Scientist: The surface our minibinder covers is mostly helical, a hydrophobic patch bordered by charged residues and a loop. It belongs to a bacterial resolvase/invertase-type recombinase catalytic domain-containing protein.

The target is: MKKIGYIKASLKEEVEEQSESLIAAGCSKIYVEPVNNFNFQNKVKLAQVIEILKSKDTLAVTRLSILSSSVQTLLELMFTLEEKEIILEATKQQYISSNSYNLDELLFFLSEFIEDIRVEKQAAGIQKAKDECRRLGRPPKLSHKEVLKAIELKQNNTSQQVANRFGVGRSTLYRHIAKYKEAS

The 93-residue starting binder is: DDDDEDEDEEELLLAILELLRKLFKEHGVPSNSRATYRLMLRMIAHMFEEFQEERKSGGSSPSDPETIEKIYERFEKKFEELVKEYREEEKKQ

In silico complex, binder last:
Amino acid sequence: MKKIGYIKASLKEEVEEQSESLIAAGCSKIYVEPVNNFNFQNKVKLAQVIEILKSKDTLAVTRLSILSSSVQTLLELMFTLEEKEIILEATKQQYISSNSYNLDELLFFLSEFIEDIRVEKQAAGIQKAKDECRRLGRPPKLSHKEVLKAIELKQNNTSQQVANRFGVGRSTLYRHIAKYKEAS
Amino acid sequence: DDDDEDEDEEELLLAILELLRKLFKEHGVPSNSRATYRLMLRMIAHMFEEFQEERKSGGSSPSDPETIEKIYERFEKKFEELVKEYREEEKKQ
């Protein structure tokens, strides 16, 4: 029976910090998922790790949020691991899937997952704002041309995705779009 | 809307767990066994999938009382199926 660690870089928890935790947890080998700035949620390394794990082996991460960015995808993965009899461990959450948990304990672990995802998205937004502030002289809001593009993008994207693309908050985006519609 | 999706998922999770508490209590299923844990995972995954399918079809909020009631009957039916399979498995050990 072996314990294999899996790492995905995040703004909250650096690769070195994750590695130290997984080594301390007894991982014999640790795999690192490459960082990808395009929105391909490509977890090729994770899939490869799951394929080499056998019944009663352990997949270890520091937190469940390393595995997925949505509750549904996490639950699908957890179920897949249960079907293969692979133990899932989140070392910093004290979660081990071979334990018995009641509904309140499951709620606690999933709530931690959701909070971790929220914090990661918040940190990414703060870093993006800092990078944009470093480009001194940036116009304070959206130009007329940018508002038109934002309206177009909303056809296929969420309001937060569009706001992030232009480096503004959702309320700012809505205000600019509302002003444009009043002027038209 | 990523923020709205995250808030929707947490709201959905809480609604699902409240429904599961009710179902477990009404059917007298213990909540502390290894086998009950697998039942919980299966039910939570199923309920999330069903809510996502309803969102695609109608765009309703997961906290909407009418949406929850519409789906509850399907959840209770699925729950009874899984509990029956579960009790059969325990008897075969």

Colleague: Every structure and binding effect here is a computational prediction, not a measurement. Mutated residues are the binder's, and their partners are the target's. Each mutant is compared with the template, the best design so far.

Scientist: In helix 1, Asp6 forms a salt bridge with target Lys121, while loop residue Asn32 grazes Ser100. With Asp6 to Ala and Asn32 to Lys, should we expect to keep, gain or lose binding?

Colleague: A gain is predicted, so this becomes the template. Ala6 rests against Arg118. Lys32 lies along Ser100, Tyr101 and Asn102 and pairs with Glu105, which may help, though neither mutation is isolated.

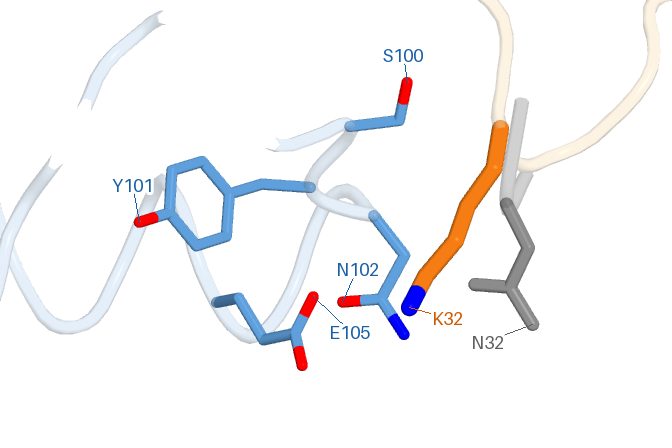
Asn32 to Lys, with the old side chain gray, the new one orange, and target Ser100, Tyr101, Asn102 and Glu105 blue. Here and below, any dashes link polar atoms that lie close in one sampled model; the text follows the consensus of the predictions, so the two can differ.

Scientist: Glu9 brushes Val71 and Ile114, and Glu10 brushes Ser111 and Ile114. Are Glu9 to Trp and Glu10 to Arg expected to increase affinity?

Colleague: No, a decrease is expected. Trp9 meets Ile114, but Arg10 sits near target Arg118, and the like charges probably repel.

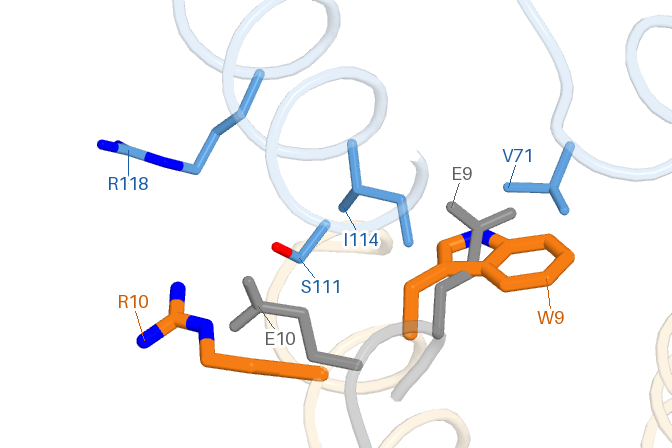
Glu9 to Trp and Glu10 to Arg, with target Val71, Ser111, Ile114 and Arg118.

Scientist: In helix 2, Arg38 pairs with Glu82 and Leu41 touches Met78. Are Arg38 to Asp and Leu41 to Tyr tolerated?

Colleague: No, predicted affinity falls sharply. No reliable pose emerges, so I can only suggest that aspartate repels Glu82 or tyrosine is too bulky.

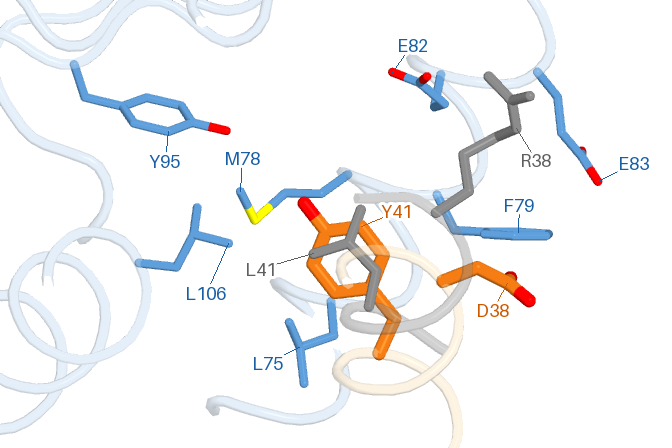
Arg38 to Asp and Leu41 to Tyr, with target Met78, Phe79 and Glu82.

Scientist: Tyr37 leans on Glu82 and hydrogen-bonds to Tyr95, while Glu9 only skims the target. Would binding suffer with Glu9 to Pro and Tyr37 to His?

Colleague: Yes, it is predicted to suffer. His37 hydrogen-bonds to both Glu82 and Tyr95, but binder Arg34 loses its salt bridge to Glu82. Proline may also disturb helix 1.

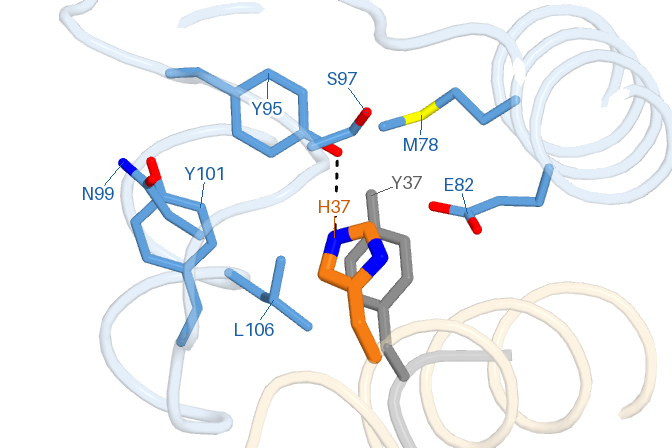
Tyr37 to His, with target Glu82, Tyr95, Ser97 and Leu106.

Scientist: Glu10 hardly reaches Ser111 and Ile114, and loop residue Pro30 has no stable partner. Would Glu10 to Met with Pro30 to Glu bind more weakly or more strongly?

Colleague: More strongly, by prediction, and both carry forward. Met10 settles against Ser111 and Ile114, where a flexible nonpolar chain plausibly fits better than a charge. Glu30 finds no partner.

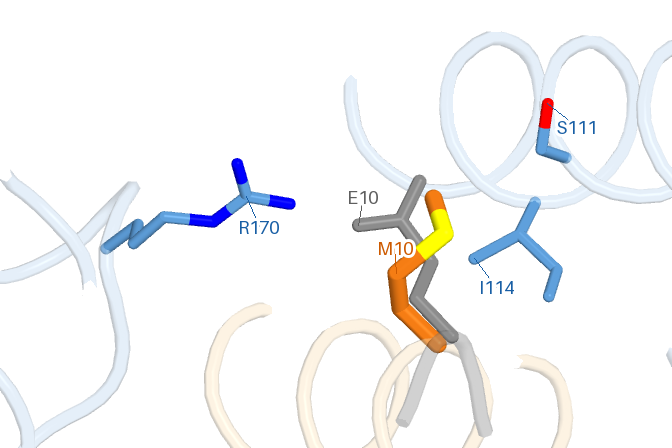
Glu10 to Met, with target Ser111 and Ile114 and the old binder overlaid on the new pose.

Scientist: Arg21 pairs with Asp104, and Ile44 nestles among Leu75, Leu107 and Leu110. Arg21 to Met with Ile44 to Phe: good idea or bad?

Colleague: Bad, as predicted binding drops. Met21 trades the salt bridge for contact with Leu103. Phe44 reaches Leu103 and Leu106 but leaves Leu107, and binder Leu41 and Ala45 lose contacts, perhaps displaced by the ring.

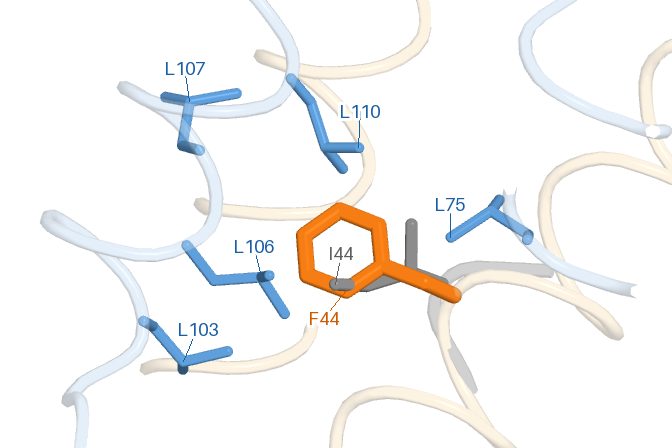
Ile44 to Phe, with target Leu75, Leu103, Leu106, Leu107 and Leu110.

Scientist: So Arg21 still pairs with Asp104, while Gln52 in helix 2 has no lasting contact. Would Arg21 to Lys with Gln52 to Glu keep, gain or lose binding?

Colleague: It is expected to gain, and becomes the template. Lys21 keeps the salt bridge and Glu52 stays unengaged, so the contacts don't explain why.

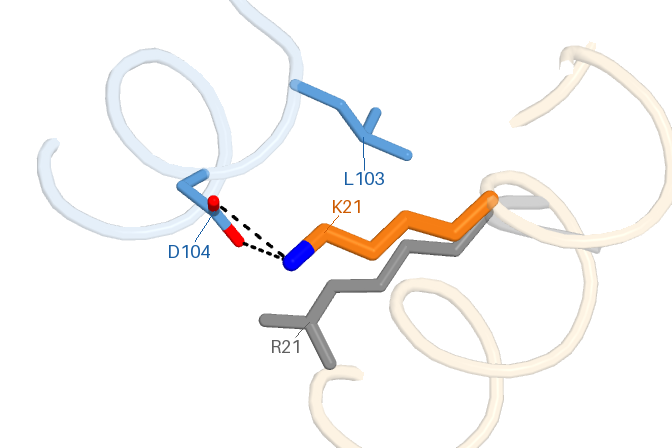
Arg21 to Lys, with target Leu103 and Asp104.

Scientist: Arg34 and Arg38 both pair with Glu82. The former also hydrogen-bonds to the backbone of Ser97 and Ser98, and the latter touches Phe79. Should Arg34 to Tyr with Arg38 to Lys increase affinity?

Colleague: No, a decrease is expected. Tyr34 makes a backbone hydrogen bond to Ser100, and Lys38 scarcely reaches Glu82. Losing both salt bridges is the likely cost.

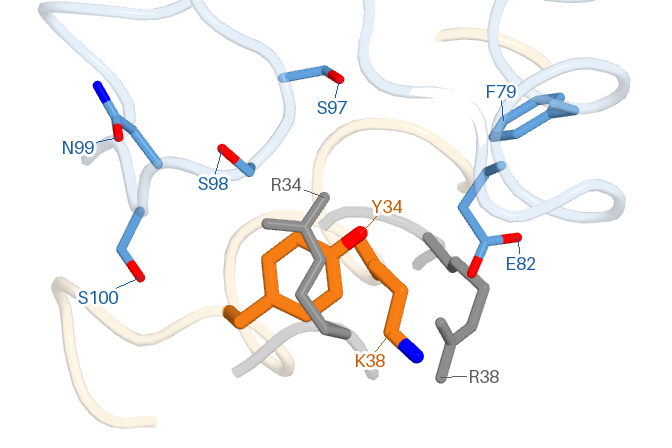
Arg34 to Tyr and Arg38 to Lys, with target Phe79, Glu82, Ser97 and Ser100.

Scientist: Near the binder's N-terminus, Asp2 touches Lys121, while loop residue Ser31 has no regular partner. Are Asp2 to Ala and Ser31 to Gln tolerated?

Colleague: Yes, predicted affinity even improves, and both join the template. Ala2 still touches Lys121 and Gln31 adds no stable contact, leaving the gain unexplained.

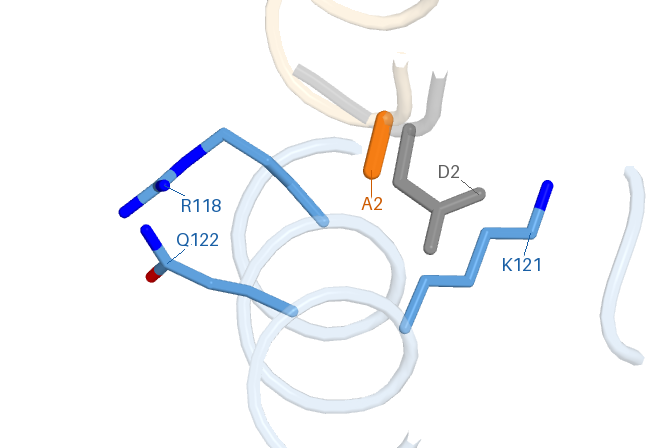
Asp2 to Ala, with target Arg118, Lys121 and Gln122 and the old binder overlaid on the new pose.

Scientist: Tyr37 engages Glu82 and Tyr95, and Leu41 covers Met78 and Phe79. Would binding suffer with Tyr37 to Gln and Leu41 to Ile?

Colleague: Yes, severely, in the prediction. Gln37 switches to the backbone of Ser97, Asn99 and Tyr101, and Ile41 only grazes Leu75, Met78 and Leu106. Both probably loosen helix 2's fit.

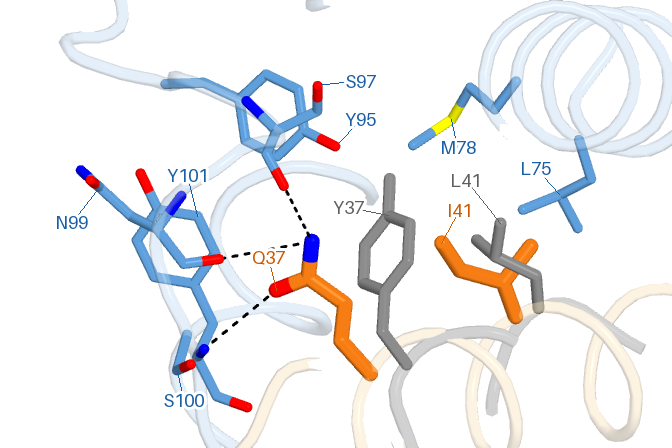
Tyr37 to Gln and Leu41 to Ile, with target Met78, Tyr95, Ser97 and Tyr101.

Scientist: Further along helix 2, Phe48 rests on Val71. Would Phe48 to Tyr, again with Tyr37 to Gln, bind more weakly or more strongly?

Colleague: Much more weakly, the prediction says. Tyr48 keeps Val71, but Gln37 turns to Ser100 and Tyr101, and binder Arg38 loses packing against Phe79 and Glu82. Two large losses cast suspicion on Gln37 without isolating it.

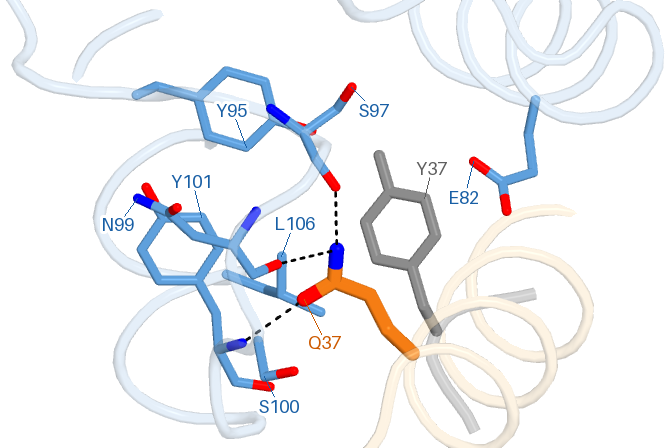
Tyr37 to Gln, with target Glu82, Tyr95, Ser100 and Tyr101.

Scientist: In helix 1, Met10 spans Ser111 and Ile114, and Leu20 meets Leu103. Met10 to Ile with Leu20 to Tyr: good idea or bad?

Colleague: Bad, with a steep drop in predicted binding. Ile10 keeps only Ile114, while Tyr20 stays on Leu103. Isoleucine may lack the reach, or tyrosine may crowd its site.

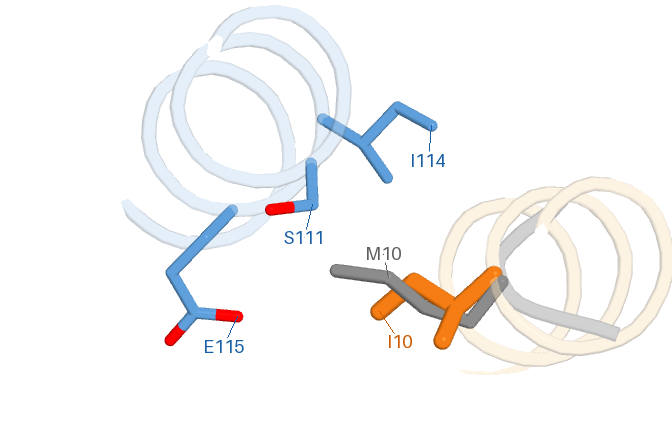
Met10 to Ile, with target Ser111, Ile114 and Glu115.

Scientist: Asp8 has no stable partner, and Lys32 lines Ser100, Tyr101 and Asn102. Would Asp8 to Pro with Lys32 to Arg keep, gain or lose binding?

Colleague: A large loss is expected, although Arg32 bonds to Ser100's backbone and pairs with Glu105. Binder Asp3 and Glu5 lose their salt bridges to Arg118 and Lys121, suggesting that proline distorts the start of helix 1.

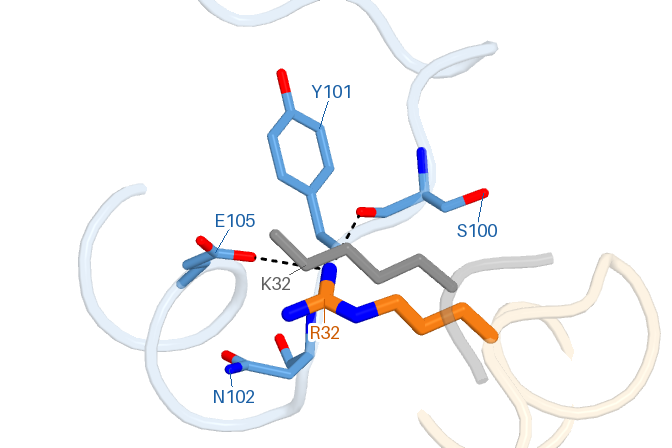
Lys32 to Arg, with target Ser100, Tyr101, Asn102 and Glu105.

Scientist: Glu7 makes no lasting contact, whereas Arg34 holds Glu82 and Ser97's backbone. Should Glu7 to Leu with Arg34 to Ser increase affinity?

Colleague: No, a large decrease is expected. Ser34 merely brushes Ser100. Like tyrosine earlier, it offers Glu82 no positive charge, which probably matters.

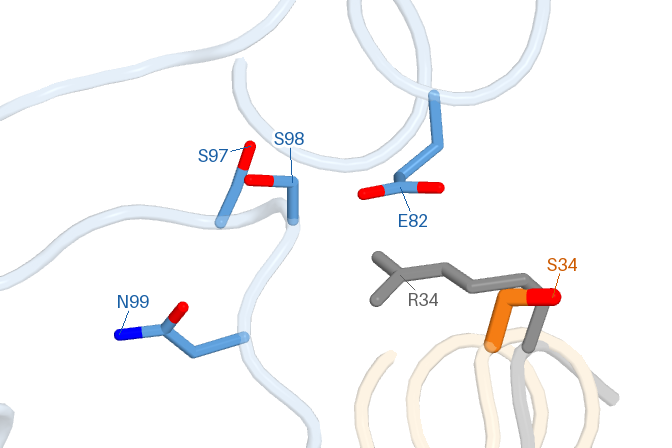
Arg34 to Ser, with target Glu82, Ser97, Ser98 and Asn99.

Scientist: Glu9 now rests on Ile114, and Ile44 on Leu75, Leu106, Leu107 and Leu110. Are Glu9 to Asp and Ile44 to Met tolerated?

Colleague: No, predicted affinity is lost. Asp9 adds Val71, but Met44 gives up Leu107 and Leu110. Phenylalanine also left Leu107, so isoleucine's compact branching may suit this site.

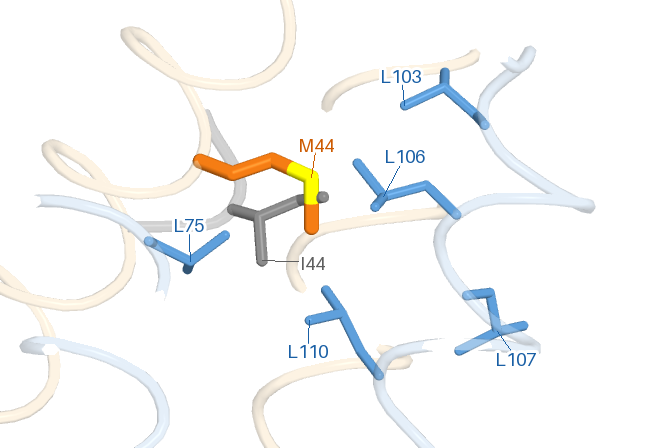
Ile44 to Met, with target Leu75, Leu106, Leu107 and Leu110.

Scientist: Arg38 lies against Phe79 and pairs with Glu82, while loop residue Ser61 is unengaged. Would binding suffer with Arg38 to Tyr and Ser61 to Val?

Colleague: Yes, it is expected to. Val61 remains unengaged, and Tyr38 touches Glu82 without a salt bridge. Since lysine also missed that bridge, this position seems to need arginine's reach as well as its charge.

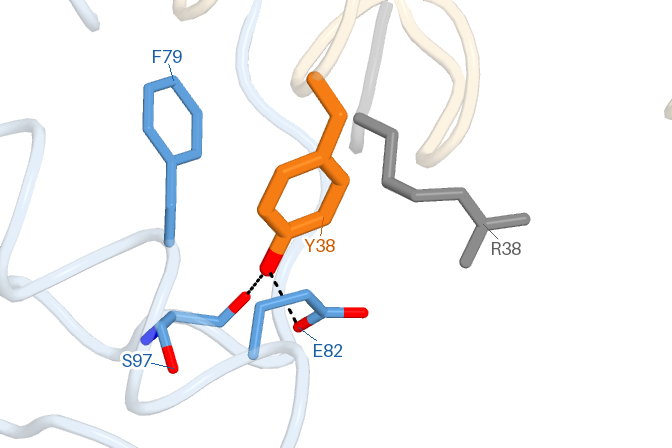
Arg38 to Tyr, with target Phe79, Glu82 and Ser97.

Scientist: Asp4 in helix 1 has no regular partner, and Leu41 covers Met78 and Phe79. Would Asp4 to Glu with Leu41 to Ala bind more weakly or more strongly?

Colleague: Far more weakly, by prediction. Glu4 finds no partner, and Ala41 keeps Phe79 but loses Met78, probably leaving a hydrophobic gap.

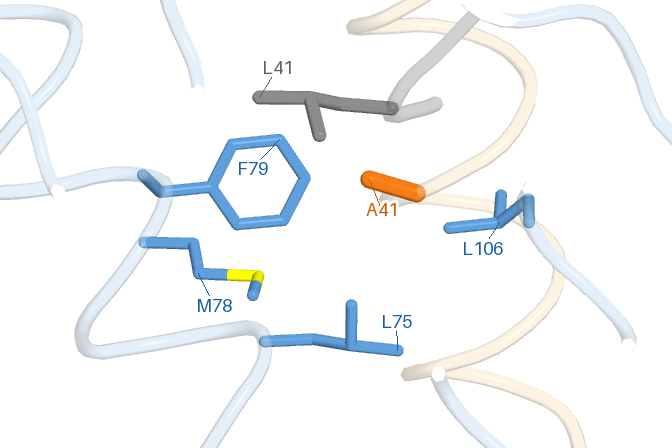
Leu41 to Ala, with target Leu75, Met78, Phe79 and Leu106.

Scientist: Which design is best overall?

Colleague: The template carrying Ala2, Ala6, Met10, Lys21, Glu30, Gln31, Lys32 and Glu52. It is predicted to bind far better than the start, with a confidently modelled interface.

Its sequence is: DADDEAEDEMELLLAILELLKKLFKEHGVEQKSRATYRLMLRMIAHMFEEFEEERKSGGSSPSDPETIEKIYERFEKKFEELVKEYREEEKKQ

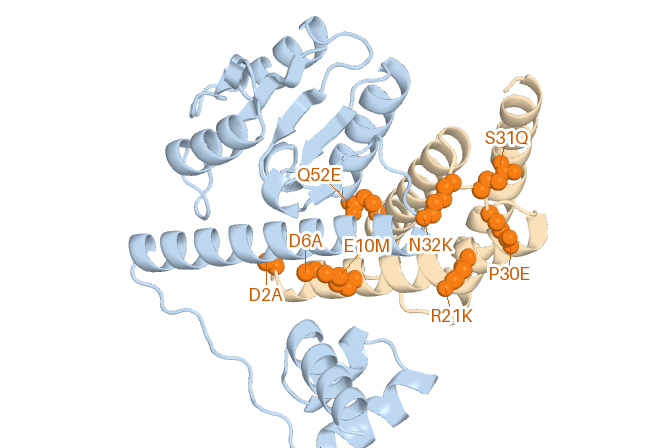
The final complex, with the target pale blue, the binder pale orange, and side chains that differ from the start as orange spheres.

Scientist: What does this target want from a binder?

Colleague: The mutations come in pairs, so individual preferences are inferences. The predictions favor a closely fitted nonpolar center: binder Leu41 on target Met78 and Phe79, Ile44 among the target's leucines, and Phe48 on Val71. Helix 1 adds Leu13, Leu17, Leu20 and a flexible Met10.

At the rim, they favor binder Arg34 and Arg38 for target Glu82, Tyr37 for Tyr95, Lys32 along the target's loop, and acidic residues facing Arg118 and Lys121. They disfavor proline within helix 1, positive charge beside Arg118, replacing Arg34, Tyr37 or Arg38, and changing the size or branching of binder positions 41 and 44.